# Side-chain replacements in a minibinder against HslJ

The target is the heat shock protein HslJ from Shimia.

Target sequence: MKRLFPLFGLVALTACDPSETLTKYGGGDYAWRLVEVDGKPVNFPNEISFGAHGSVNGKGPCSEFSASQWAPYPWFEFKDVSGLRQETCAMTAQEDTYFADLAEMQIVEISGPNMVLSNEAGREMVFVGITDGG

Starting minibinder sequence: MSSSSSSSRSSRRWRRMRRLIAMIRLILRLRRALRDDGKSPEALEIMRSLMENFEKEAEGVEDEEDREIFENVRKRMREMFEEDMEALEKKKKQ

In silico complex, binder last:
Amino acid sequence: MKRLFPLFGLVALTACDPSETLTKYGGGDYAWRLVEVDGKPVNFPNEISFGAHGSVNGKGPCSEFSASQWAPYPWFEFKDVSGLRQETCAMTAQEDTYFADLAEMQIVEISGPNMVLSNEAGREMVFVGITDGG
Amino acid sequence: MSSSSSSSRSSRRWRRMRRLIAMIRLILRLRRALRDDGKSPEALEIMRSLMENFEKEAEGVEDEEDREIFENVRKRMREMFEEDMEALEKKKKQ
């Protein structure tokens, strides 16, 4: 057992560089509105934005929320969703499905004001860019 | 005028990205099958073939930003393949 164990070899994968996420590759250029899931229109208010340092912020039908997205583009990982849900919201089921669907997405495609999330099961979430994101 | 040239370039990038995403989805589906029914040498050979097809597609990419995107995909695919090889080796020891 004479193998040298280089100290830095195990930590080479710790680079969380947000300049490599979707934010750099067009995702940061818009606030996004989900308009279709698996070819079916969405009928609840929504907005999601991608910022620096893996930050995600948005508005669902019941909550303003924050989350994390650290995967390098074109990979996608929606994690750590947190927010304050309105107690008297009628659309909690739609919001729960929205967060669950986002958490299942693995790939992001961006072309100008068009963004599509997808996964290995063939599911797709289609977004359009809006001009007054925030 | 000249703005239509920018539009054409964006369309070619969109189509290239659609092909890349299709290749990634095939690889992910194969890995899912490997997890559900265990690893096999045949499934790893198919995965190796898909990775070769990815490299052929990557060779035609001249745009610097697109090359960076392909490198991000290559890195994750390499990690996935190494994980699958290690898992198969563990099964041989059991």

All structures and binding outcomes described here are computed predictions, with no affinity measurements behind them.

## 1. Mutant E65W

Glu65, in helix 3 of the binder, rests against the target's Tyr25. Replacing it with tryptophan is predicted to leave binding essentially unchanged, so the starting design is retained. Trp65 lies against the same tyrosine, which suggests that a large aromatic ring adds little to the contact glutamate already makes.

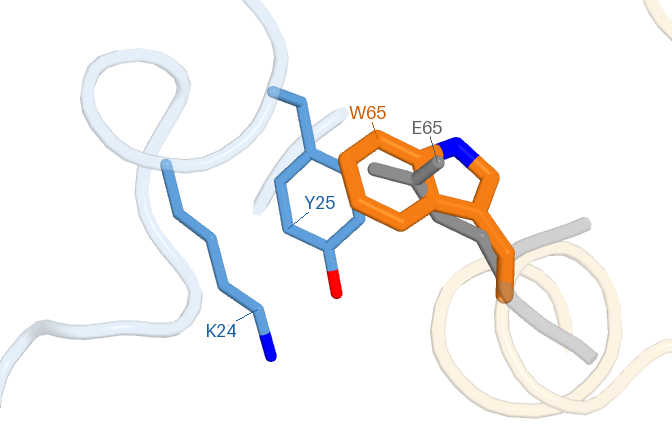
E65W beside target Lys24 and Tyr25, with the old side chain in gray, the new one in orange and target residues in blue. These views use one predicted model apiece and draw its polar contacts as dashes; only those that persist from model to model count as bonds in the text.

## 2. Mutant E82A

Alanine replaces the binder's Glu82, a helix 3 residue with no persistent contact with the target. The replacement is predicted to strengthen binding, and this mutant becomes the best design so far. Ala82 makes no lasting contact either, so the interface does not explain the gain. Alanine favors helices and may help stabilize the binder's own fold.

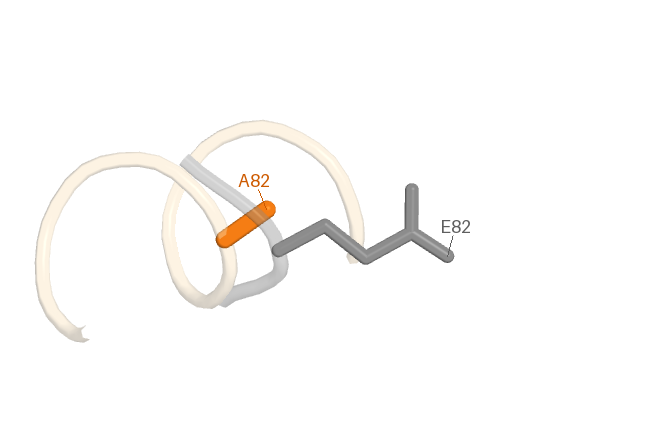
E82A, with no target residue near enough to be drawn.

## 3. Mutant R48E

R48E reverses a charge in binder helix 2, where Arg48 has no regular partner on the target. Compared with the E82A design, it is predicted to weaken binding, and arginine stays. Glu48 also lacks a regular partner. Any cause is probably indirect, perhaps a shift in the balance of charges on the binder's surface.

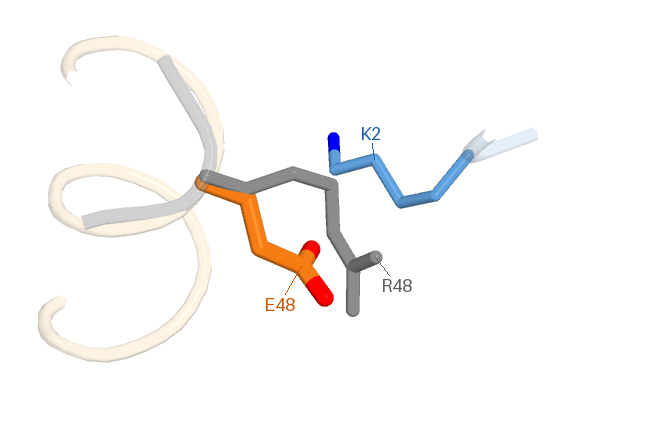
R48E with target Lys2, the old binder superimposed on the new pose.

## 4. Mutant N72D

In binder helix 3, Asn72 lies against target Pro72, hydrogen bonds to the backbone of target Tyr73 and shares a backbone hydrogen bond with target Trp75. Aspartate in its place is predicted to weaken binding greatly and is not kept. The mutant cannot be placed reliably on the target. Aspartate has nearly the shape of asparagine, so the likely causes are the missing amide hydrogen bond donor and a new negative charge near the target's Glu20.

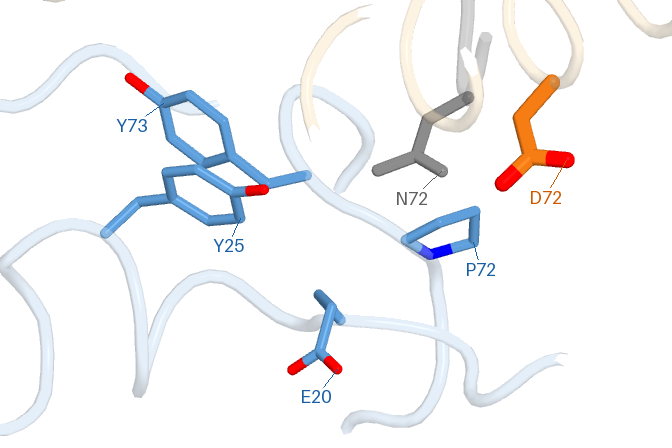
N72D among target Glu20, Tyr25, Pro72 and Tyr73.

## 5. Mutant N72S

N72S puts a short, neutral, polar side chain where the binder's Asn72 meets target Pro72, Tyr73 and Trp75. Predicted binding weakens sharply, and asparagine is retained. Ser72 still touches Pro72 and hydrogen bonds with Trp75, but the bond to the Tyr73 backbone is gone. Elsewhere, binder Arg31 gains a salt bridge to target Glu120, while binder Glu68 loses its links to target Lys24 and Tyr25. Serine is probably too short to reach the backbone as the amide does.

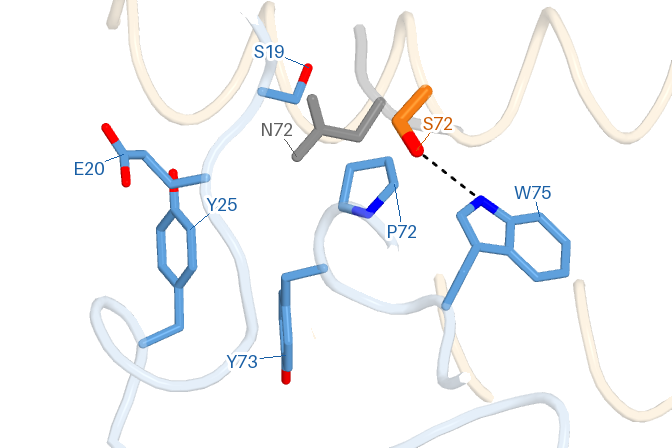
N72S with target Ser19, Glu20, Tyr25, Pro72, Tyr73 and Trp75.

## 6. Mutant R29S

Arg29, in binder helix 1, only grazes the target's Glu120. With serine there, predicted binding stays about level, and the E82A design remains the best so far. Ser29 is similarly marginal to the interface. Binder Trp14 now meets target Glu109 and binder Arg25 forms a salt bridge with target Glu124, but the added contacts bring no evident net benefit.

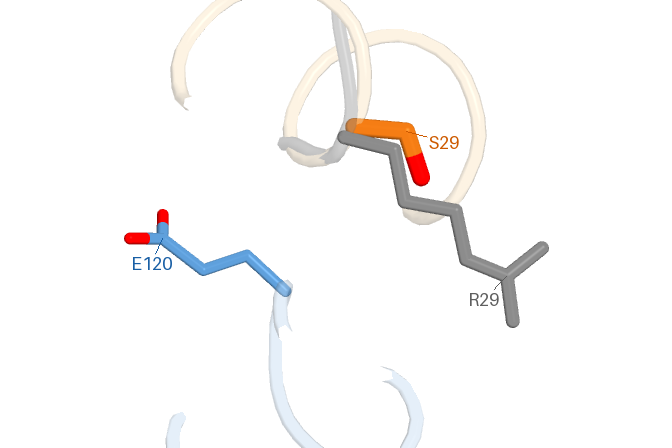
R29S near target Glu120, the old binder superimposed on the new pose.

## 7. Mutant N72F

Phenylalanine replaces the binder's Asn72, which engages the target loop at Pro72, Tyr73 and Trp75. This is predicted to weaken binding severely, and the mutant is set aside. No dependable bound arrangement emerges. The ring cannot supply the amide's hydrogen bonding, and its bulk may also crowd the loop.

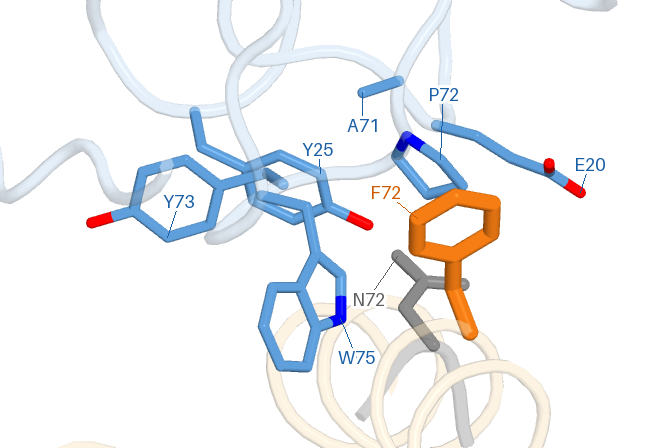
N72F overlaid on the earlier design's pose, with target Glu20, Tyr25, Ala71, Pro72, Tyr73 and Trp75.

## 8. Mutant E68D

The binder's Glu68, in helix 3, forms a salt bridge with target Lys24 and a hydrogen bond with target Tyr25. Shortening it to aspartate makes no appreciable difference to predicted binding, and the replacement is not adopted. Asp68 loses both interactions and sits near the like charge of target Glu20. That this costs so little suggests that the glutamate's polar contacts contribute little overall.

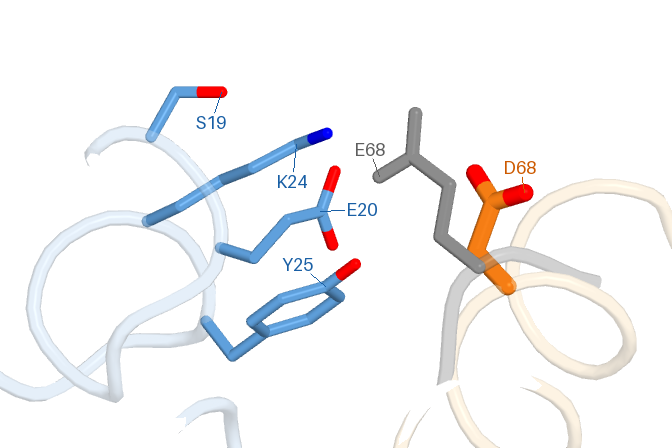
E68D beside target Ser19, Glu20, Lys24 and Tyr25.

## 9. Mutant I69T

Ile69 of binder helix 3 nestles against the target's Tyr25 and Tyr73. Threonine, similarly branched but smaller and polar, is predicted to weaken binding greatly, so isoleucine stays. Thr69 hydrogen bonds to Tyr25 and touches target Tyr73 and Pro74. Binder Glu65 gains a backbone hydrogen bond with Tyr25, while binder Glu68 parts from target Lys24 and Tyr25. The new hydrogen bonds apparently cannot make up for lost nonpolar surface against the aromatic rings.

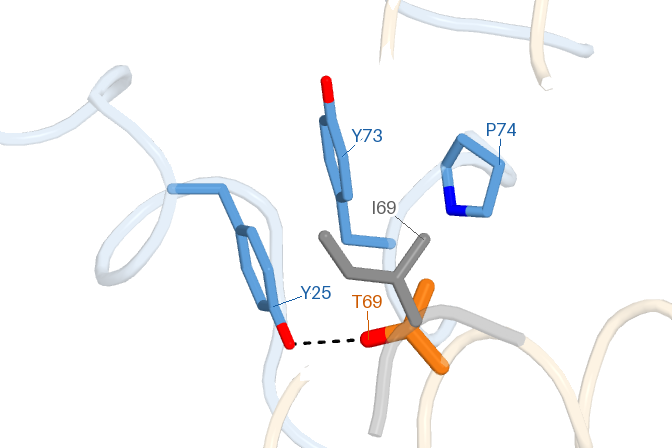
I69T against target Tyr25, Tyr73 and Pro74.

## 10. Mutant L28K

L28K introduces a positive charge into binder helix 1, where Leu28 lies against target Ile107 and Glu120. The prediction is for much weaker binding, and leucine is retained. The model finds no trustworthy placement for this mutant. Although lysine could in principle pair with Glu120, the cost of holding a charge against the nonpolar Ile107 probably outweighs that attraction.

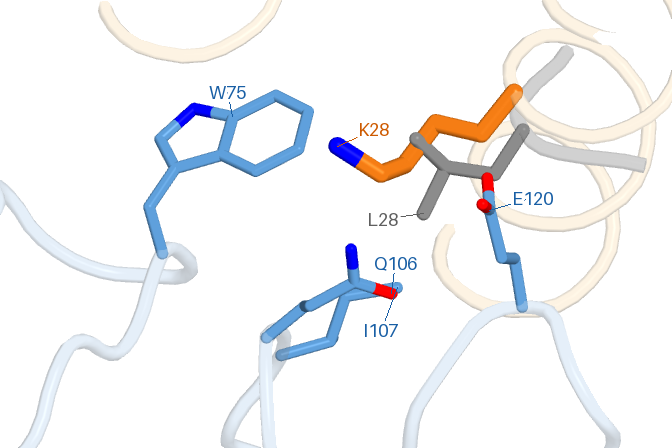
L28K with target Trp75, Gln106, Ile107 and Glu120.

## 11. Mutant I24R

One turn earlier in the same binder helix, Ile24 contacts the target's Trp75 and Ile107. Arginine here is predicted to weaken binding drastically and is not carried forward. The complex is too uncertain for new contacts to be assigned. A plausible reason is that the large, charged guanidinium group would have to shed water to enter a hydrophobic patch.

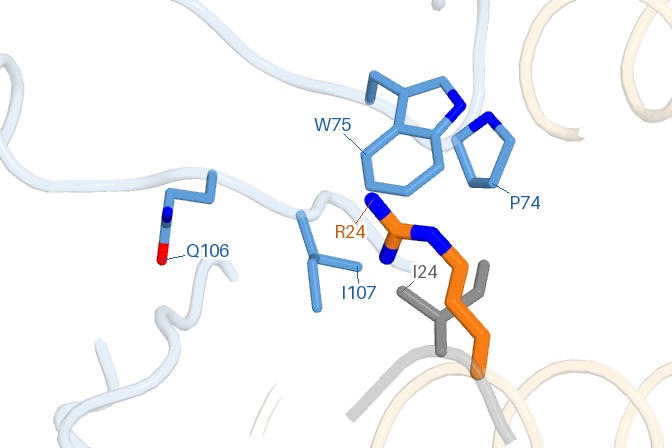
I24R overlaid on the earlier design's pose, with target Pro74, Trp75, Gln106 and Ile107.

## 12. Mutant N72M

N72M places a flexible, nonpolar side chain where binder Asn72 touches target Pro72 and hydrogen bonds with target Tyr73 and Trp75. Binding is predicted to weaken by a wide margin, leaving the best design so far unchanged. No reliable complex is obtained. Taken with aspartate, serine and phenylalanine, this result suggests that the site depends on both the size of asparagine and its neutral, hydrogen-donating amide.

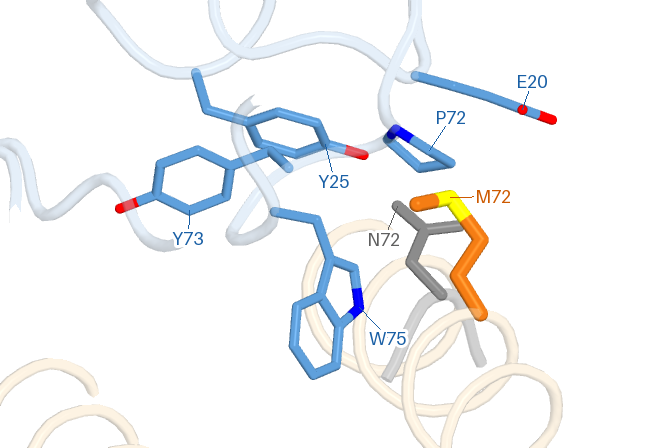
N72M overlaid on the earlier design's pose, with target Glu20, Tyr25, Pro72, Tyr73 and Trp75.

## 13. Mutant I69M

Methionine takes the place of binder Ile69, which sits against target Tyr25 and Tyr73. The replacement is predicted to weaken binding severely and is discarded. It yields no well-defined binding mode. Since threonine keeps the branching and methionine the hydrophobicity, yet both fare badly, the position seems to need these properties together.

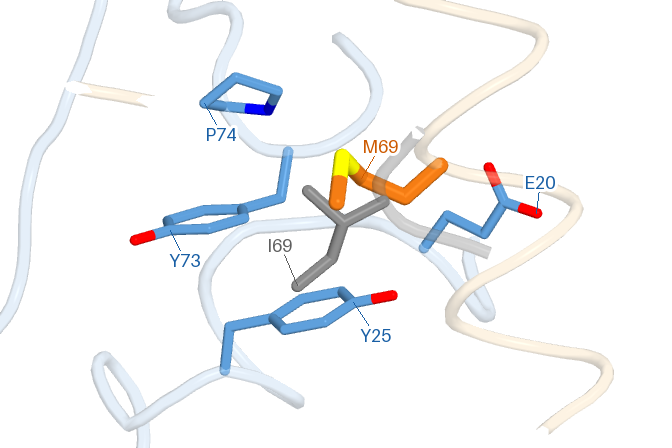
I69M with target Glu20, Tyr25, Tyr73 and Pro74.

## 14. Mutant E68R

E68R lengthens the side chain and reverses the charge of binder Glu68, the partner of target Lys24 and Tyr25. It is predicted to strengthen binding, making E82A+E68R the best design so far. Arg68 forms a salt bridge with target Glu20, although it also lies near the positive Lys24, and binder Asn72 gains a hydrogen bond to Glu20. Given the neutral result with aspartate, engaging Glu20 appears more valuable than pairing with Lys24.

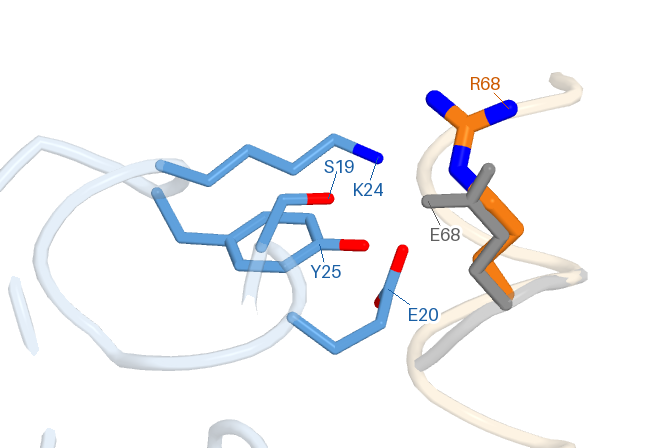
E68R beside target Ser19, Glu20, Lys24 and Tyr25.

## 15. Mutant I24M

The binder's Ile24, which rests on target Trp75 and Ile107, becomes methionine. Predicted binding strengthens, and I24M joins E82A+E68R in the best design so far. Met24 keeps those contacts and also reaches target Pro74. Elsewhere, binder Asn72 settles against target Glu20, and binder Arg32 stops packing against target Glu120. Methionine probably fills the hydrophobic patch more fully, providing reach without the charge that arginine brings.

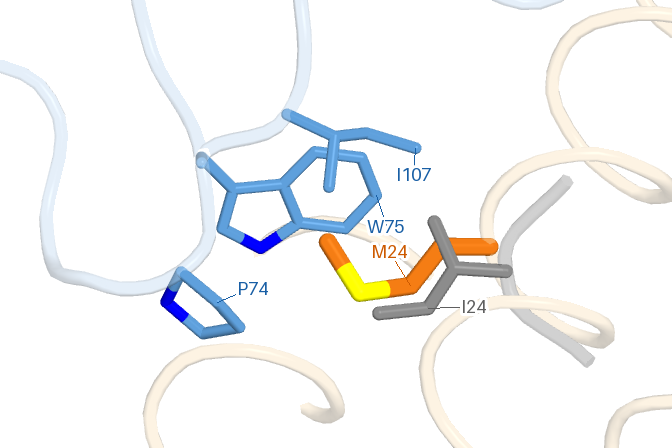
I24M against target Pro74, Trp75 and Ile107.

## 16. Mutant R25Q

Arg25, in binder helix 1, leans on the target's Ile107. Glutamine is predicted neither to strengthen nor to weaken binding noticeably, so arginine stays. Gln25 preserves the contact and adds a hydrogen bond to target Ser118. Either side chain can evidently cover Ile107, and the new bond may merely replace one with water.

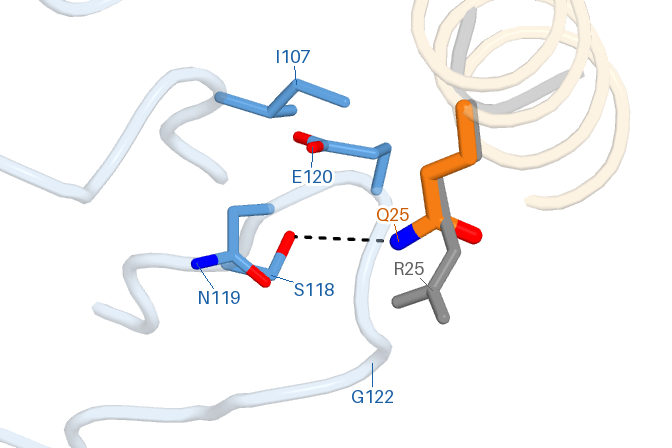
R25Q with target Ile107, Ser118, Asn119, Glu120 and Gly122.

## The resulting design

The best design overall is I24M+E68R+E82A, which is predicted to bind much more strongly than the starting design and has a confidently modelled interface.

Final sequence: MSSSSSSSRSSRRWRRMRRLIAMMRLILRLRRALRDDGKSPEALEIMRSLMENFEKEAEGVEDEEDRRIFENVRKRMREMFAEDMEALEKKKKQ

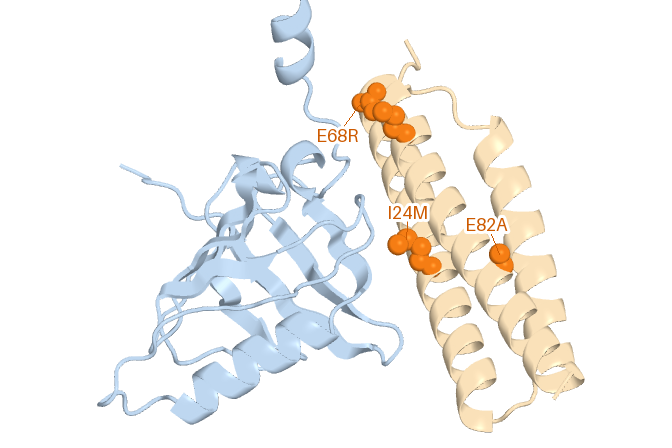
The whole final complex, with the target in pale blue, the binder in pale orange and the side chains of I24M+E68R+E82A as orange spheres.

## What HslJ wants from a binder

The predictions favor a hydrophobic face spread across binder helices 1 and 3, covering target Tyr25, Tyr73, Pro74, Trp75 and Ile107. Among the residues compared, the binder does best with methionine at 24, leucine at 28 and isoleucine at 69. Beside this face it needs the compact amide of Asn72, which hydrogen bonds to the target loop's backbone.

Around this core, the predictions favor arginine at binder position 68, although its salt bridge to target Glu20 is not evident in the final model, which leaves the mechanism tentative. That model does pair binder Arg18, Arg32 and Arg76 with target Glu109, Glu120 and Glu77, respectively, but no mutant tests these pairs. Binder positions 25, 29 and 65 each tolerate the replacement tried, while Ala82 and Arg48 are preferred for reasons the contacts do not reveal.

The changes to avoid, according to the predictions, are positive charge at binder positions 24 and 28, a polar or unbranched side chain at 69, and loss of the asparagine at 72.